Student: The target is a thioesterase superfamily protein from Exiguobacterium, possibly just one domain of it.

Target sequence: MRVPSYINDLDQWLEQMKHGTRLDVAVRFAETDAYGHMNNRVPFVYFEDVRTLMLEETGYSLANDGIVVVADAQCNYIRQVYPRARLAVYAYPVQVGTASCDVHYAAFSEQEELMFTGRTSMVQIDRSGNAFPWNEAYKNSLQNRFESVII

Starting minibinder: GVSLDELDLDAEFSVRIRPRSPSRAALVDLSGYRLDLRQEDGRAEFRFETPDGASAVYRQDGDAVSDELDAPPDVRLEVEIEDADGRVARFEIQ

Tutor: All structures and binding effects here are inferred by computation rather than observed.

Student: What does E12L/D83F do to the binder?

Tutor: It is predicted to be harmful. Binder E12 lies against target M1 and I78, and both E12 and D83, on strand 6, hydrogen-bond to the backbone of target R2. Their greasy replacements lose those bonds: L12 moves to target Y77, F83 only brushes R2, and the pose shifts. Losing this polar hold on the target's N-terminus may explain the drop, though neither mutation is isolated.

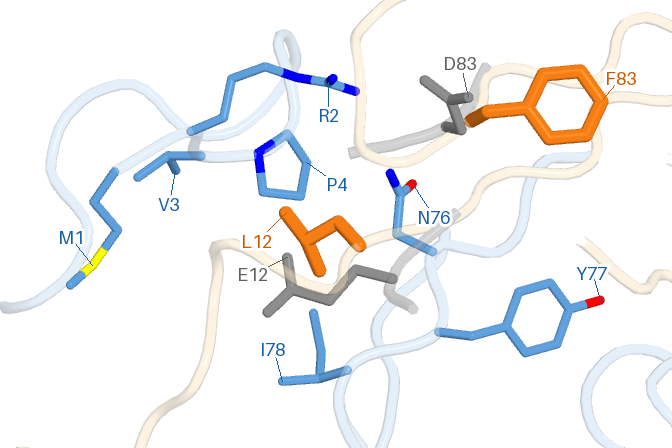
E12L/D83F near target M1, R2, Y77 and I78, with old side chains gray, new ones orange and target residues blue. Dashes in these pictures mark polar contacts in a single prediction; the text goes by what most predictions agree on, which may be fewer bonds.

Student: And F13L, on the binder's first strand?

Tutor: Computed binding is about unchanged, so the start remains the running best. Leucine gives up the ring's contact with target N40 but keeps both the packing and the backbone hydrogen bond with target Y77. A smaller hydrophobic side chain seems sufficient here.

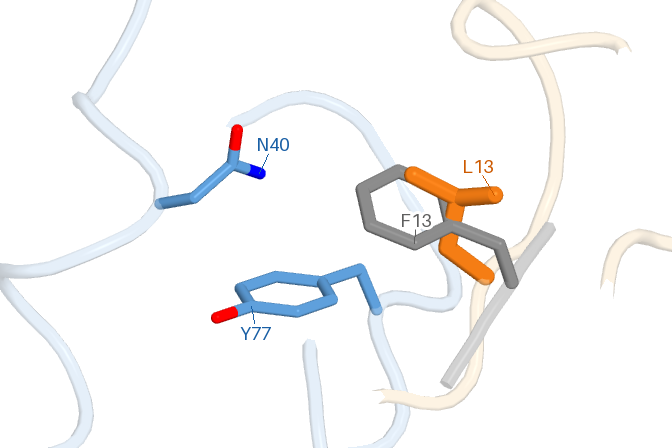
F13L beside target N40 and Y77.

Student: How does S31R/G86A fare?

Tutor: It underperforms badly in silico, with no reliable placement on the target. Binder S31, in a loop, only grazes target E48, R51 and V70, while G86, on strand 7, grazes target R2. Arginine might crowd the site or repel R51, and alanine might strain the fold, but the contacts cannot say.

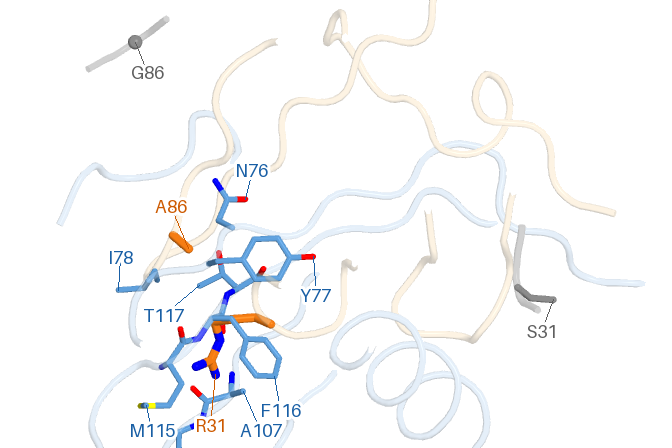
S31R/G86A laid onto the earlier pose, with target residues including N76, Y77, I78 and F116.

Student: What about E12K/R16H?

Tutor: That pair is expected to reduce affinity. Binder K12 still touches target M1 and I78 but loses the hydrogen bond to R2. On strand 1, H16 escapes the like charge of target R119, yet trades arginine's salt bridge with target D72 for a hydrogen bond. Either loss could matter, since both undo a favorable polar pairing.

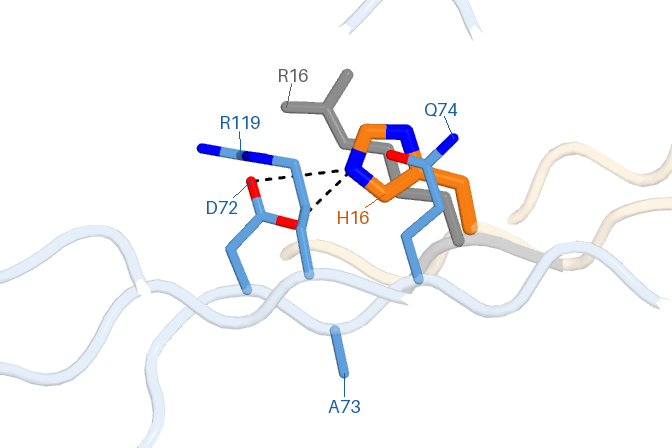
R16H beside target D72, Q74 and R119.

Student: What happens with V15K/L35R/L37F/R38Q?

Tutor: Computed binding goes down sharply, and no dependable pose emerges. Binder V15 normally pairs its backbone with target C75 and rests against Y77. On strand 2, L35 meets target R41 and F44, L37's backbone bonds to target N40, and R38 has no lasting contact. Putting positive charges into hydrophobic contacts, one beside R41, is a plausible cause, though the mutations cannot be separated.

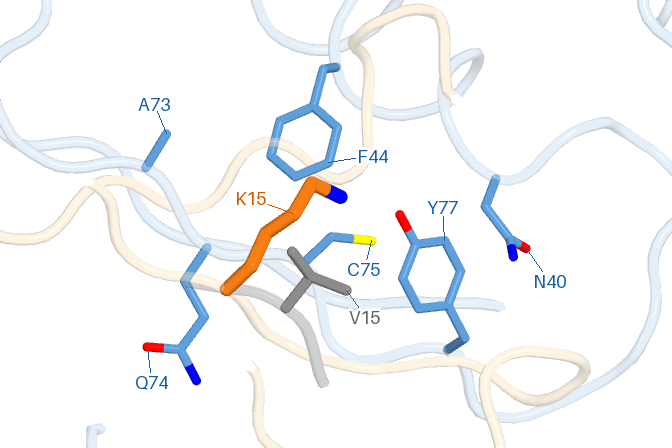
V15K laid onto the earlier pose, near target F44, C75 and Y77.

Student: And Y33F/R38Y, both on strand 2?

Tutor: This variant outperforms the start in silico and becomes the running best. Binder Y33 has no stable target contact, whereas F33 settles against target F44, which binder L35 releases. Dropping the hydroxyl may suit that hydrophobic surface. Y38 makes no persistent contact in this model, but it could still contribute.

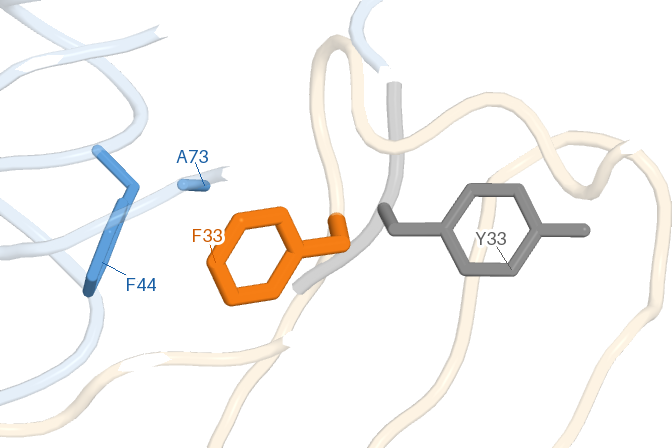
Y33F beside target F44 and A73.

Student: What does D36Y add to that?

Tutor: It is predicted to be harmless but no help, and is not kept. Binder D36, on strand 2, hydrogen-bonds to target N39; tyrosine loses that bond and only skims target R41. The bond appears dispensable.

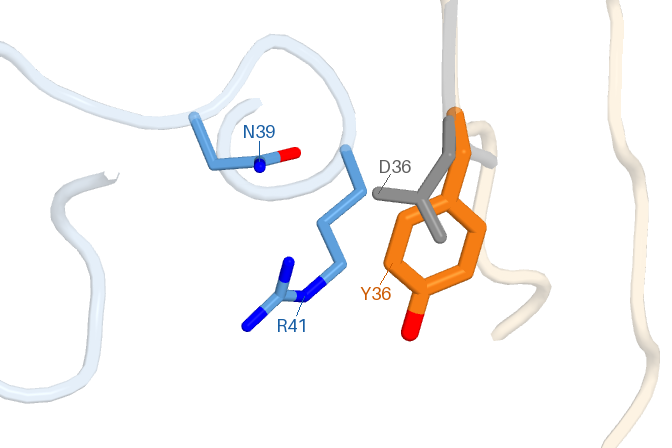
D36Y beside target N39 and R41.

Student: How about F13L/L30N?

Tutor: It is expected to reduce affinity greatly. Binder L30, in the loop before strand 2, shares a backbone hydrogen bond with target V70 and nestles against V70, D72 and A73. Asparagine loses all of this and merely grazes target E48. Binder L13 keeps its backbone bond to target Y77 but not its packing. Since F13L alone is neutral in the starting design, the likelier cause is a polar residue displacing a hydrophobic anchor at 30.

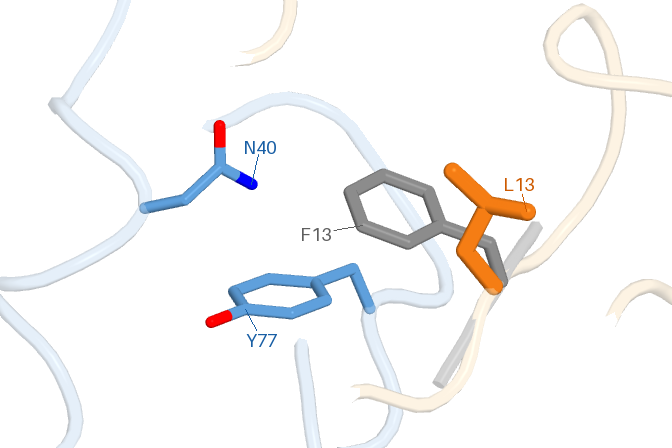
F13L beside target N40 and Y77.

Student: And F13M/D29L/S31N/F33I?

Tutor: This one underperforms in silico. Binder M13 preserves the contacts with target Y77. L29 loses aspartate's contact with target V69 and its hydrogen bond to the V70 backbone, although binder N31 takes over both. I33 no longer reaches target F44. The rearranged loop or the missing aromatic ring could be responsible.

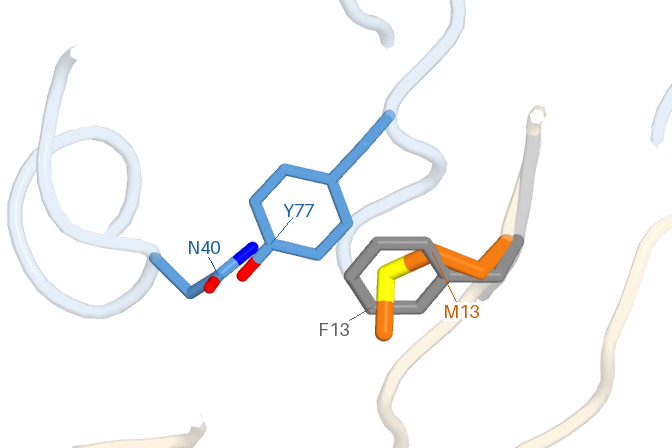
F13M beside target N40 and Y77.

Student: What does P19N do, at the end of strand 1?

Tutor: Computed binding goes up, making this the running best. Binder P19 has only a glancing contact with target A71, while asparagine sits against it and forms a backbone-to-backbone hydrogen bond. Binder residues 13, 15 and 17 already pair with target Y77, C75 and A73, like neighbouring strands in a sheet. Proline lacks a backbone NH, so replacing it probably lets that pairing extend.

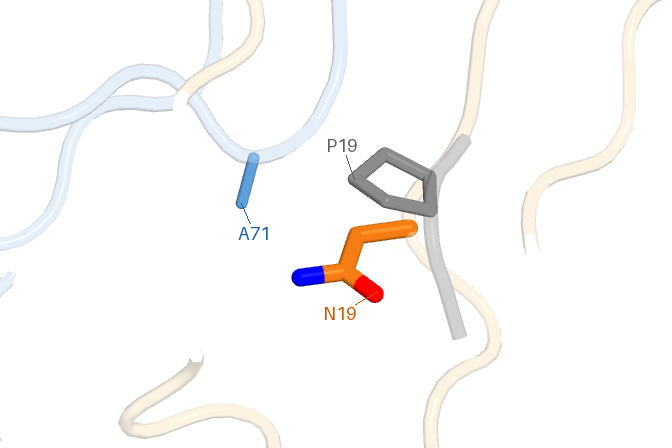
P19N beside target A71.

Student: Where does V15I/R24K/D29F/S31L leave things?

Tutor: It is predicted to be harmful. Binder I15 retains valine's contacts with target C75 and Y77, and in the loop K24 reaches target G129 and L31 reaches V69. But F29 loses its hold on target V69 and V70, and binder L30 loses its backbone bond to V70. The new contacts may not repay that loosening of the loop.

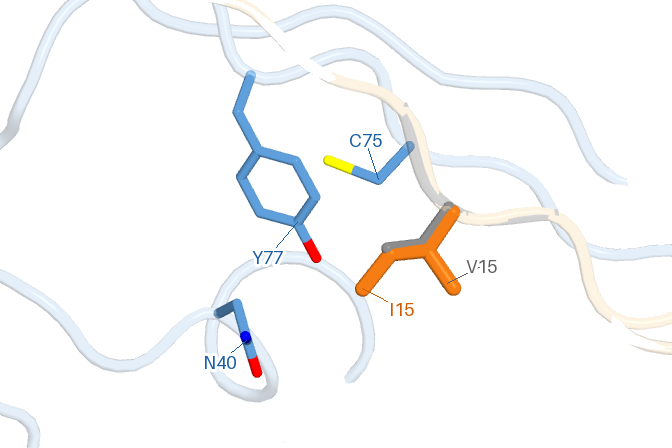
V15I beside target N40, C75 and Y77.

Student: And R24A alone?

Tutor: Computed binding holds level, and the running best stays. Neither arginine nor alanine at this loop position contacts the target consistently. Elsewhere, binder N19 gains a hydrogen bond to the backbone of target A71 while some contacts fade, including binder I17's with target F44.

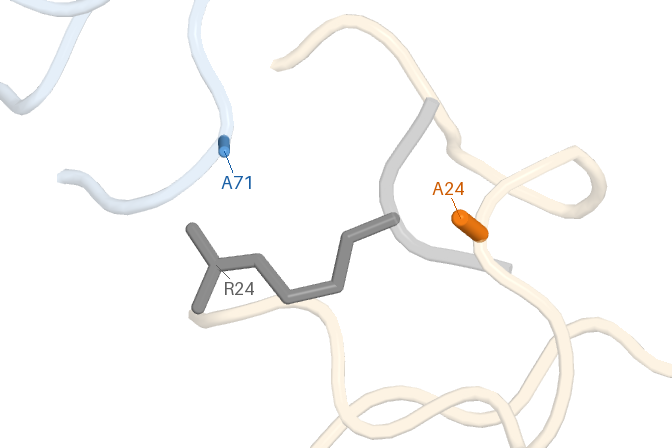
R24A with target A71.

Student: What about D10T/Q39M?

Tutor: The pair underperforms in silico. Binder D10, in a loop, just brushes target Q80, and threonine drifts away. Position 39, on strand 2, has no stable contact before or after. Binder I17 leaves target F44, but that also happens with the neutral R24A, so the contacts don't explain this result.

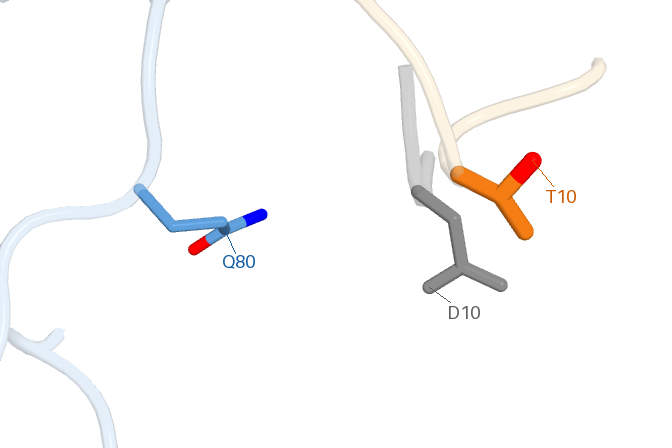
D10T near target Q80.

Student: How does F33Y/E82H come out?

Tutor: Computed binding goes down. Binder Y33 still touches target F44, but histidine at 82, on strand 6, loses glutamate's salt bridge with target R2. That charge pair is a reasonable suspect, although the restored hydroxyl at 33 may also carry a cost.

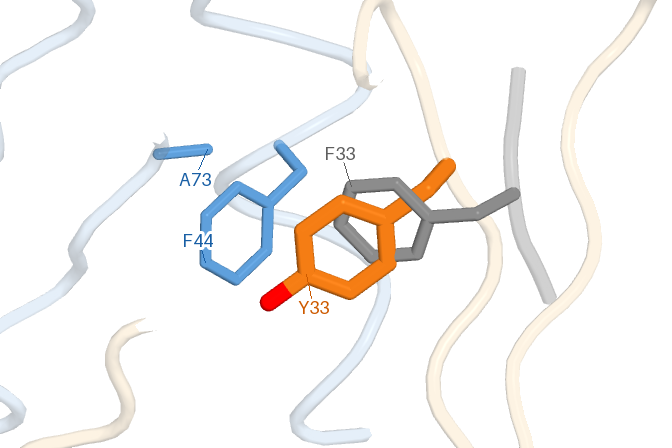
F33Y beside target F44 and A73.

Student: And L9N/R34Q/L35D/E40Q?

Tutor: Together they are expected to reduce affinity. Binder L35 rests against target N40 and R41, whereas aspartate makes only faint contacts, despite R41's opposite charge. Binder Q34 gains contact with target R41 and V45, but Q40 leaves target Y35, and N9 loses a light touch on target Q80. Position 35 may need hydrophobic bulk more than charge, though it is not isolated here.

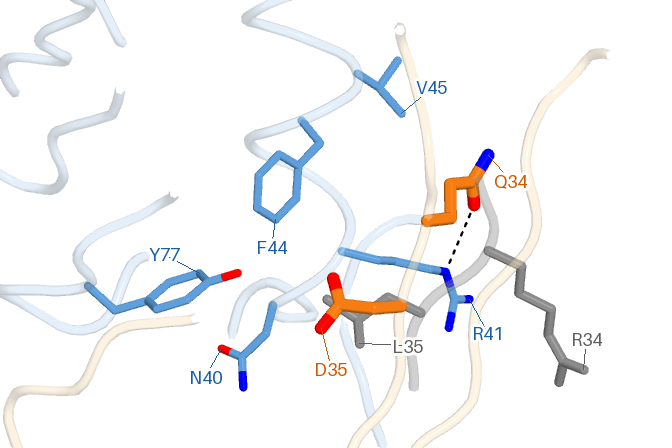
L35D/R34Q near target N40, R41, F44 and V45.

Student: What does L35F do?

Tutor: It is predicted to be harmless, with no real gain, and is not carried forward. Binder F35 keeps the contacts with target N40 and R41 and adds F44, while binder I17 loses F44. The ring may simply redistribute the packing, which fits a position that accepts either hydrophobic residue.

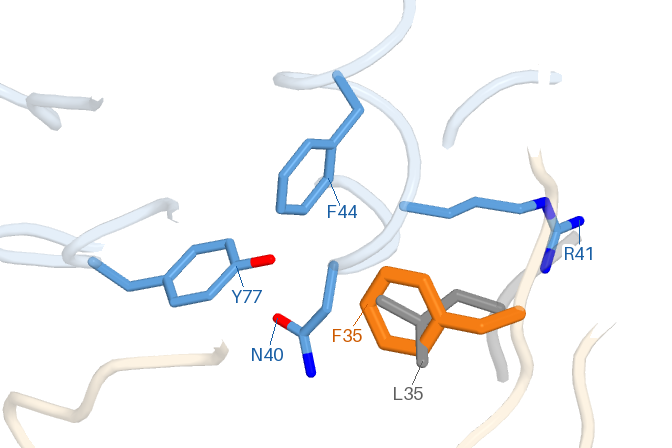
L35F beside target N40, R41 and F44.

Student: And R24A/G32S/D61E/D70S?

Tutor: This variant is predicted to be helpful and becomes the running best. Binder A24 lightly touches target G129, and S32 grazes target E48 just as glycine does. Positions 61 and 70, on binder strands 4 and 5, make no lasting target contact. Binder N19 gains its extra bond to target A71, but it also does so with R24A alone, which is neutral. The contacts leave the gain unexplained; an effect on the binder's own shape is possible.

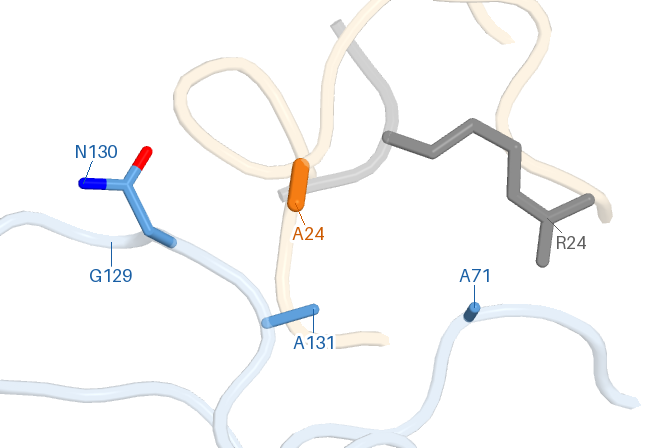
R24A near target A71, G129, N130 and A131.

Student: Which design is best overall?

Tutor: That last variant, which carries P19N/R24A/G32S/Y33F/R38Y/D61E/D70S. It far outperforms the start in silico, and its interface is predicted with confidence.

Final sequence: GVSLDELDLDAEFSVRIRNRSPSAAALVDLSSFRLDLYQEDGRAEFRFETPDGASAVYRQEGDAVSDELSAPPDVRLEVEIEDADGRVARFEIQ

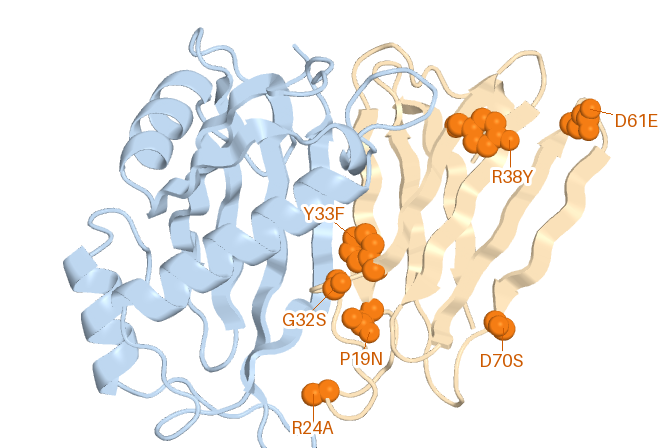
The whole final complex, with the target pale blue, the binder pale orange and side chains that differ from the start as orange spheres.

Student: So what does this target want from a binder?

Tutor: The predictions favor a strand paired along target A71 to Y77 through binder positions 13, 15, 17 and 19, with asparagine rather than proline at 19. They favor hydrophobic side chains around target Y77 and F44: phenylalanine or leucine at 13, V15, I17, F33, and leucine or phenylalanine at 35. Binder D29 and L30 hold the loop against target V69 and V70, with leucine looking especially important.

Around that core, the models favor binder R16 opposite target D72, and acidic E12, E82 and D83 by target R2. Binder positions 24 and 36 appear more forgiving. They disfavor charged or polar residues at 15, 30 and 35, bulky hydrophobic ones at 29, and loss of the acids near R2, though those warnings come from combined mutations and remain inferences.